# A nanobody against an ATP synthase subunit

The starting design is a 123-residue nanobody modelled against the strands and adjoining loops of its target, a Clostridium protein containing the ATP synthase F1 delta/epsilon subunit N-terminal domain. All structures and effects on binding here are computed estimates, not measurements.

Target sequence: MENSIKLIVSTPFKEHYNIDIKKIITESITGRIEILPKHSPLIAILKPALTEFEDINGEKHSFRSSKGLMEVTNNEVTIVCNNIENSN

Starting design: EVQLVESGGGLVQPGGSLRLSCAASGFTFRDYFMSWVRQAPGKGLEWIGVIGDGMPPLYNPSLKSLVTISRDNSKNTLYLQMNSLRAEDTATYYCARHGLDDDYDILGGLDIWGQGTTVTVSS

The two are predicted to dock like this:
């Protein structure tokens, strides 16, 4: 619980996630990116890919996204993209 | 010829607002992520934010309250709205295009730059 990071995922249509998580794994055009709590700041361009995250209860989730952008700062991961498709 | 041309810079009083424009030509504008970057006199480059087609922009957290980025694909134009300007916002403001090869250093991924437009915040 104290080792968590905020995940916000938005499209032009809505905010799809606003949740505390333990980690998120996604894919930029240069390779796989894993973000954990207190990760150093970064901004990355994401390719269309499956993104996976683990919530604070240890449950695993996934969604597929269009190309997008990810910003990590202040213990928060923000992803914006055109659309996403939830697996759950 | 791929070009980016910024405009709208000038002298503005502290607390004022300014809107910068960046006209793009020579490439399919909607296909590219676009950024604004600034450089204050004697300082390094500071990334302001990025916007893609059909998605919300992302910002440098230290500048987020000051700026709004938008784009108009029908006019091939990128915009930067700046509000509540302070003397420390005096800088040359650049429009830049992200290449198709990503890089974790967001500045390193910018392949085409404009010449810049200068904003001076002074009484």
């Amino acid at each position: 619980m104290e080792n968590s990071i905020k995940l916000i995922v938005s499209t032009p249509f809505k905010e799809h996630y606003n949740i505390d998580i333990k980690k998120i794994i996604t894919e930029s055009i240069t390779g796989r990116i894993e973000i954990l709590p207190k990760h150093s700041p970064l901004i990355a361009i994401l390719k269309p890919a499956l993104t996976e995250f683990e919530d604070i209860n240890g449950e695993k989730h996934s969604f597929r996204s269009s190309k997008g952008l990810m910003e990590v700062t202040n213990n928060e991961v923000t992803i914006v993209c055109n659309n996403i498709e939830n697996s759950n | 010829e791929v070009q980016l041309v910024e405009s709208g810079g000038g002298l503005v009083q502290p607390g004022g607002s300014l809107r910068l424009s960046c006209a793009a030509s020579g490439f399919t504008f909607r296909d590219y992520f676009m950024s604004w970057v600034r450089q204050a006199p004697g300082k390094g480059l500071e990334w302001i934010g990025v916007i893609g087609d059909g998605m919300p922009p992302l910002y440098n957290p230290s500048l987020k309250s000051l700026v709004t980025i938008s784009r108009d694909n029908s006019k091939n134009t990128l915009y930067l709205q700046m509000n509540s300007l302070r003397a420390e916002d005096t800088a040359t403001y650049y429009c830049a295009r992200h290449g198709l090869d990503d890089d974790y250093d967001i500045l390193g991924g910018l392949d085409i730059w404009g010449q810049g437009t200068t904003v001076t915040v002074s009484s």

Numbering is sequential along each chain and follows no antibody scheme. The binder's CDR2 lies across target L69 and V80, with backbone hydrogen bonds to target N82. F33 of CDR1 sits against target I45, K67 and L69, while CDR3 meets the target strand from I43 to I45.

Each candidate makes replacements in the reference, the best binder so far, and is compared with it.

## CDR2 and neighboring CDR1

Binder G54 makes a backbone hydrogen bond to target N82, and L58 rests on target L69, E71, T78 and V80. What do G54N and L58N do?

Prediction: The calculation disfavors the pair and cannot place the binder reliably. A polar asparagine may cover the partly hydrophobic strands poorly, or glycine's flexibility may be missed.

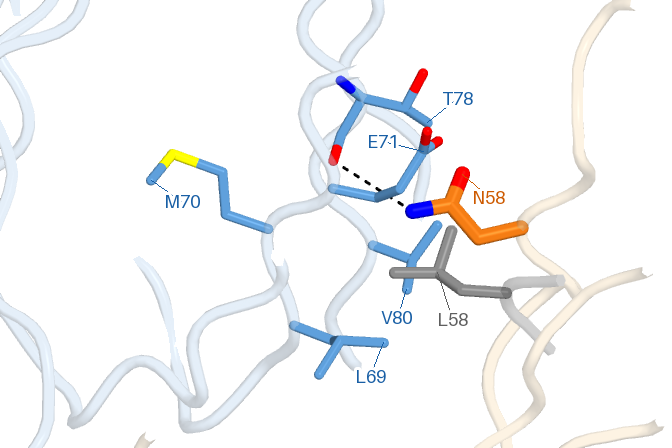
L58N beside target L69, E71, T78 and V80, with the old side chain gray, the new one orange and target residues blue. Throughout, dashed lines are the polar contacts of just the one model drawn; the text counts only contacts that most of the models share.

Binder F33 contacts target I45, K67 and L69, V50 meets target L69, and Y59 grazes target E71. How do F33L, V50L and Y59N fare?

Prediction: Binding is expected to weaken. The docking is uncertain, but reshaping both side chains over target L69 plausibly spoils the fit.

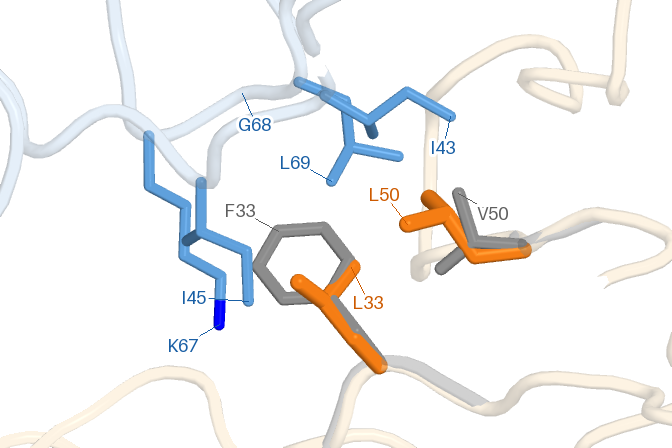
F33L and V50L, overlaid on the reference pose, near target I45, K67 and L69.

## CDR3 and the adjoining strands

Binder Y59 and L100 only brush target E71 and I29, respectively. What follows from Y59H and L100F?

Prediction: Computed binding is about the same, and the reference stays. H59 still skims target E71, and F100 just reaches target K67, contacts probably too light to matter.

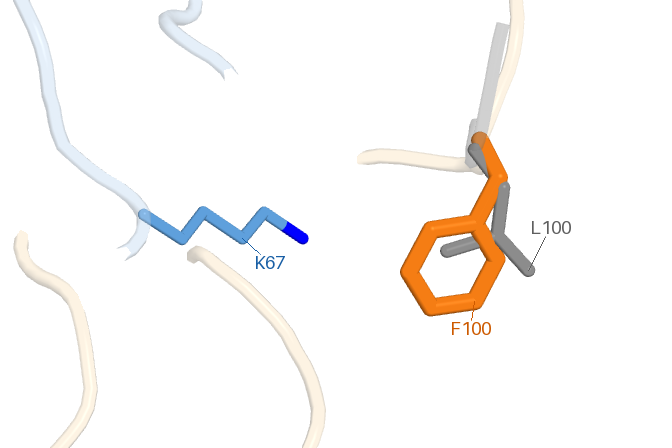
L100F near target K67.

Binder D102 lies against target I45, while D103 has no lasting contact. What about D102F with D103S?

Prediction: This candidate is predicted to strengthen binding and becomes the reference. F102 contacts target I45, S103 grazes target I43, and Y104 gains target L42. A ring likely suits this nonpolar surface better than a carboxylate, though either replacement could contribute.

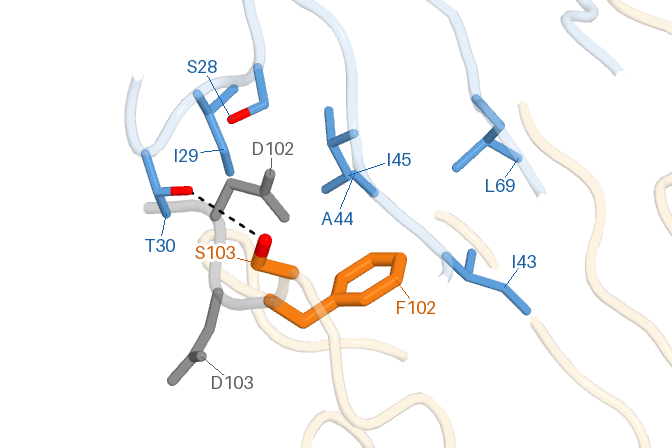
D102F and D103S beside target I29, I43, A44 and I45.

Binder L58 covers target L69, E71, T78 and V80, and L100 skims target I29 and I45. How does the model judge L58Y and L100D?

Prediction: They are strongly disfavored, and no dependable pose emerges. Tyrosine may be too bulky, and aspartate may be costly beside isoleucines.

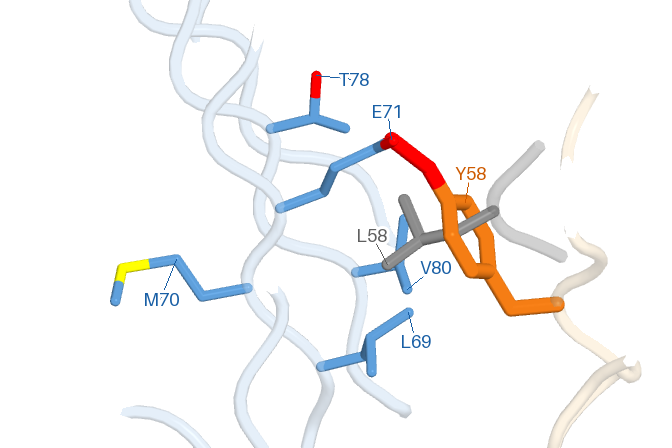
L58Y with target L69, E71, T78 and V80.

Binder F33 sits on target I45, K67 and L69, D101 brushes target I29, and Y104 meets target I33 and L42. What happens with F33E, D101W and Y104I?

Prediction: Modelled binding weakens. E33 forms a salt bridge with target K67 and keeps L69 but loses I45, while binder W101 and I104 make no steady contact. The charge pair apparently cannot repay the lost packing.

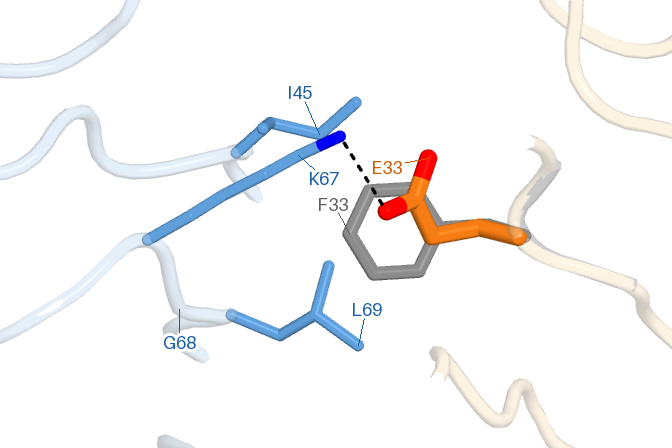
F33E among target I45, K67 and L69.

Binder D101 lightly touches target I29, and I106 presses against target I43. What is the effect of D101Y and I106D?

Prediction: A large weakening of binding is predicted, with no trustworthy placement. Putting a charge against target I43 is the likelier cause, although the pair does not isolate it.

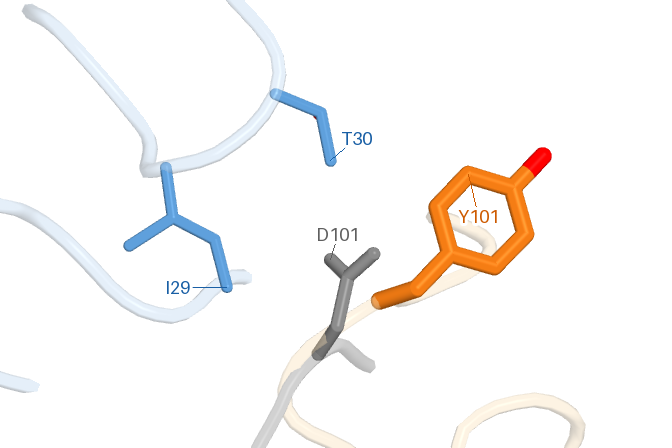
D101Y near target I29 and T30.

## CDR2 and its surroundings

Binder L58 contacts target L69, E71, T78 and V80, while Y104 leans on target I33 and L42. How do L58I and Y104D compare?

Prediction: The calculation heavily disfavors them and leaves the pose unresolved. Isoleucine branches closer to the backbone than leucine and may fit poorly, while aspartate gives up an aromatic surface.

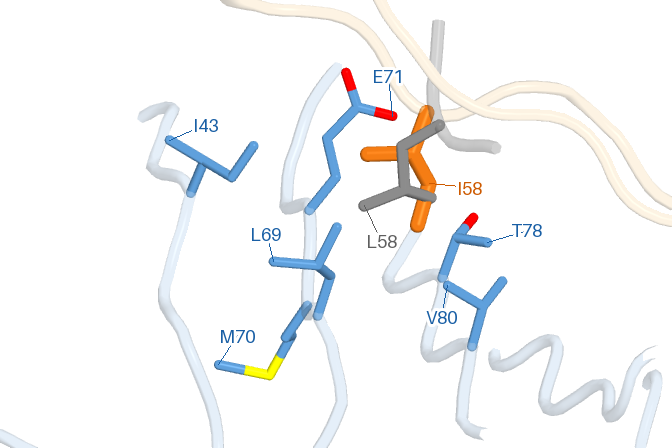
L58I beside target L69, E71, T78 and V80.

Binder D53 has a backbone hydrogen bond to target N82, and Y59 grazes target E71. What do D53E and Y59F change?

Prediction: Expected binding is essentially unchanged, so the reference is kept. Both contacts persist, probably because neither depends on the exact side chain.

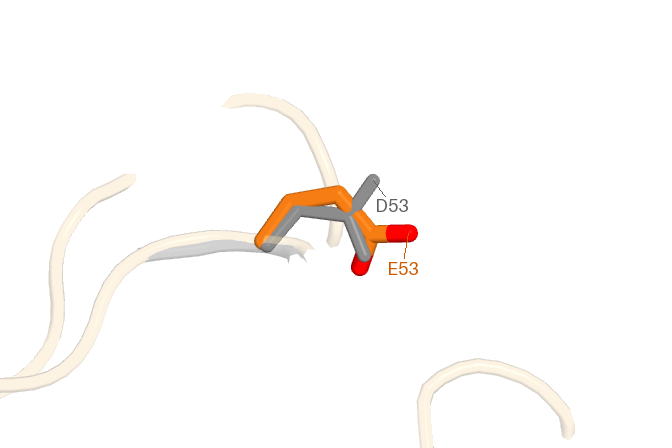
D53E, with no target residue close enough to draw.

Binder M55 lies on target G68, L69, V80 and C81, and P56 on target S10, T11, P12 and V80. What comes of M55V and P56K?

Prediction: The pair is disfavored. The binder adopts a different pose, with V55 on target S10 and K56 in a salt bridge with target E76. This suggests that the original pair helps seat CDR2.

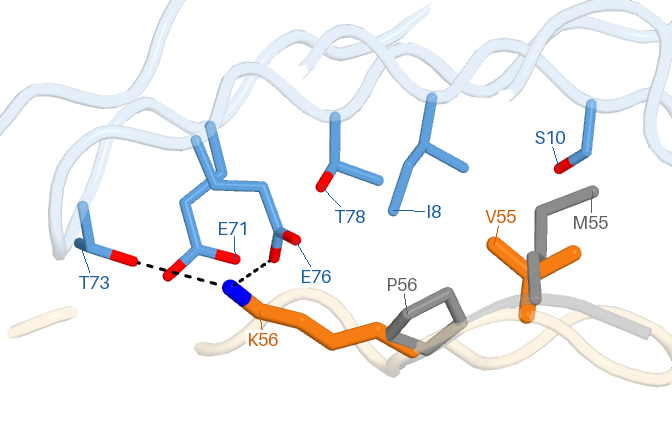
M55V and P56K near target S10, E76 and T78, with the old binder overlaid on the new pose.

## CDR3 near target I29 and I45

Binder H98 has no steady contact, and D101 just reaches target I29. Where do H98M and D101Y lead?

Prediction: The calculation favors this candidate, which becomes the reference. M98 contacts target I45 and L69. Y101 rests on target I29 and I45, with a backbone-to-backbone hydrogen bond to the latter. Binder D31 gains a backbone hydrogen bond to target K67, and M55 gains target K67 and N82, while binder W47, P61 and Y104 lose packing. Better coverage of the hydrophobic patch probably outweighs those losses.

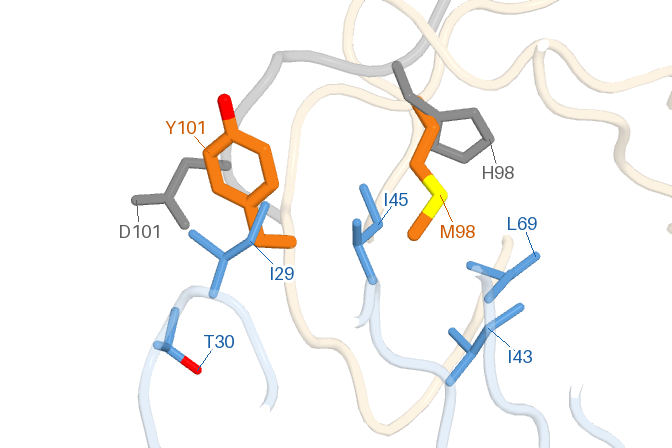
H98M and D101Y with target I29, I45 and L69.

Binder Y101 now holds target I29 and I45, G54 bonds to target N82, and Y104 skims target P41 and L42. What do G54R, Y101D and Y104D do?

Prediction: They are predicted to weaken binding greatly. The pose shifts, D101 loses steady contact, and R54 and D104 touch the target only lightly. The hydrogen bonds from binder positions 31, 54 and 101 disappear, which may explain why new packing by W47 and F102 does not compensate.

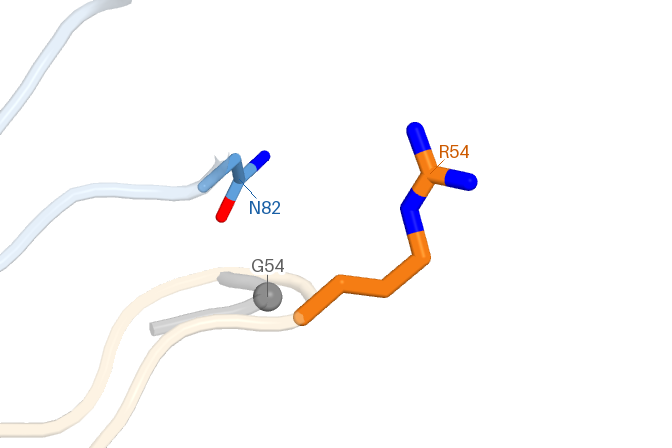
G54R beside target N82.

## Around binder P56 and F33

Binder P56 nestles against target S10, T11, P12 and V80, and Y104 brushes target P41 and L42. How do P56A and Y104F fare?

Prediction: This candidate is strongly disfavored. A56 only grazes the target, and F104 remains peripheral. Losing proline's ring plausibly costs both packing and loop rigidity.

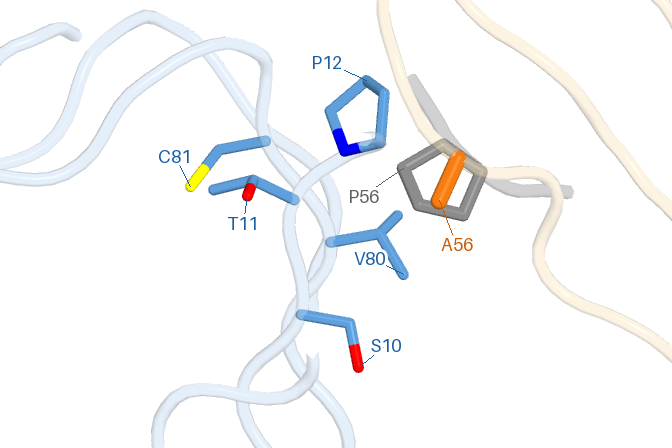
P56A near target S10, T11, P12 and V80.

Binder F33 covers target I45, K67, G68 and L69, and V50 also meets target L69. What about F33H with V50I?

Prediction: Computed binding is far weaker, and the binder finds no reliable position. A more polar ring, crowding by isoleucine, or both could be responsible.

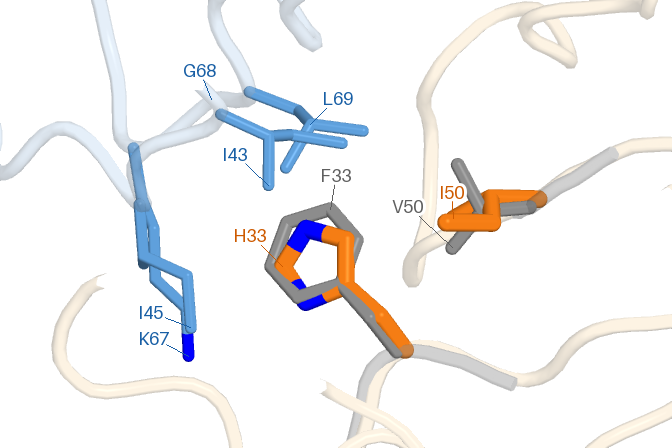
F33H and V50I beside target I45, K67 and L69.

Binder F33 has those same partners, and L58 contacts target L69, T78 and V80. What follows from F33Y and L58N?

Prediction: The calculation disfavors them by a wide margin. Without a credible pose, contacts cannot explain this, but both bring polar groups to positions that face target L69.

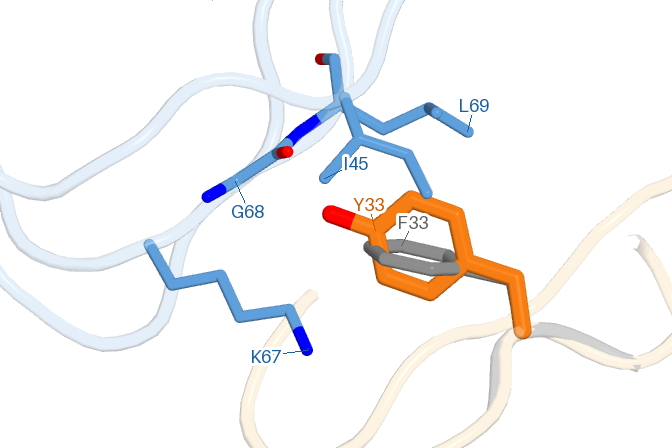
F33Y, overlaid on the reference pose, with target I45, K67 and L69.

Binder P56 sits on target S10, T11, P12 and V80, while Y104 grazes target P41 and L42. How are P56L and Y104M judged?

Prediction: Binding is expected to weaken sharply. L56 keeps only target T11 and V80, and M104 has no steady contact. Binder W47 and P61 regain packing, but M98 and F102 lose some, and S103 loses its backbone hydrogen bond to target I43. The disturbance seems to spread across the interface.

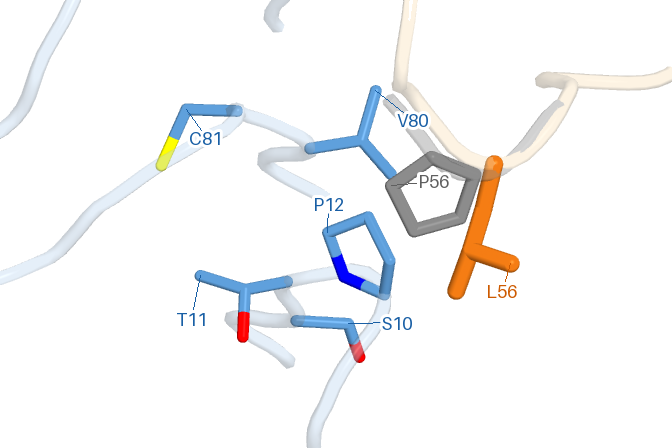
P56L near target S10, T11, P12 and V80.

## CDR3 along target L42 to I45

Binder M98 contacts target I45 and L69, L100 skims target I45, and F102 lies on target I33, L42 and A44. What do M98F, L100V and F102M do?

Prediction: Together they are predicted to strengthen binding, and they enter the reference. F98 meets target I43 and I45, while V100 and M102 keep their predecessors' partners. A closer hydrophobic fit is plausible, but no single replacement can be credited.

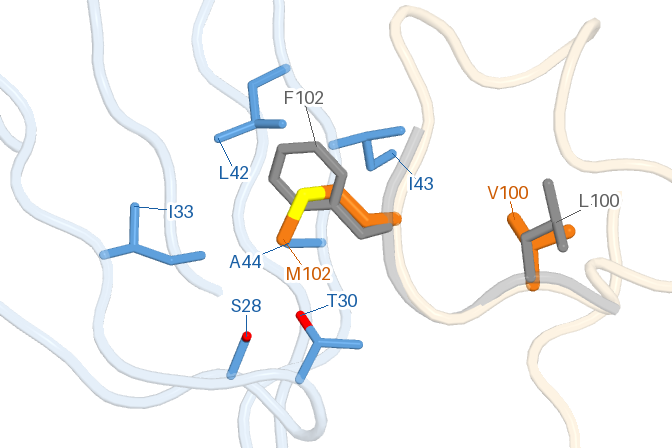
F102M and L100V with target I33, L42, I43 and A44.

## What the target wants from a binder

The best design overall carries H98F, L100V, D101Y, D102M and D103S, and the calculation strongly favors it over the start.

Final design: EVQLVESGGGLVQPGGSLRLSCAASGFTFRDYFMSWVRQAPGKGLEWIGVIGDGMPPLYNPSLKSLVTISRDNSKNTLYLQMNSLRAEDTATYYCARFGVYMSYDILGGLDIWGQGTTVTVSS

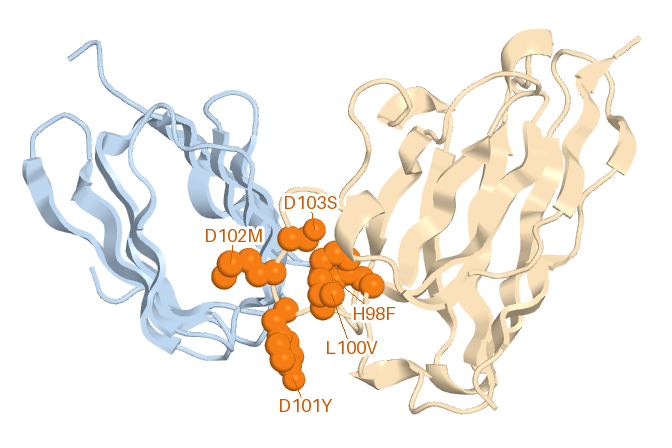
The final complex, with the target pale blue, the binder pale orange and side chains that differ from the start as orange spheres.

The predictions favor a largely hydrophobic CDR3: F98 on target I43 and I45, Y101 on target I29 and T30, M102 on target I33, L42 and A44, and I106 on target I43. Binder Y101 and S103 also pair their backbones with target I45 and I43, respectively.

Elsewhere they favor keeping the binder's nonpolar ring at F33, compact V50, flexible M55, rigid P56 and aliphatic L58, along with backbone hydrogen bonds from D31 to target K67 and from D53 and G54 to target N82. Binder position 53 tolerates glutamate, and 59 accepts other aromatic rings.

They argue against charges facing the hydrophobic strands, even where a salt bridge forms, and against reshaping binder F33, P56 or L58. Every candidate replacing binder Y104 is also disfavored, although its contacts are at times light. Because replacements always come in groups, these preferences for individual positions remain inferences.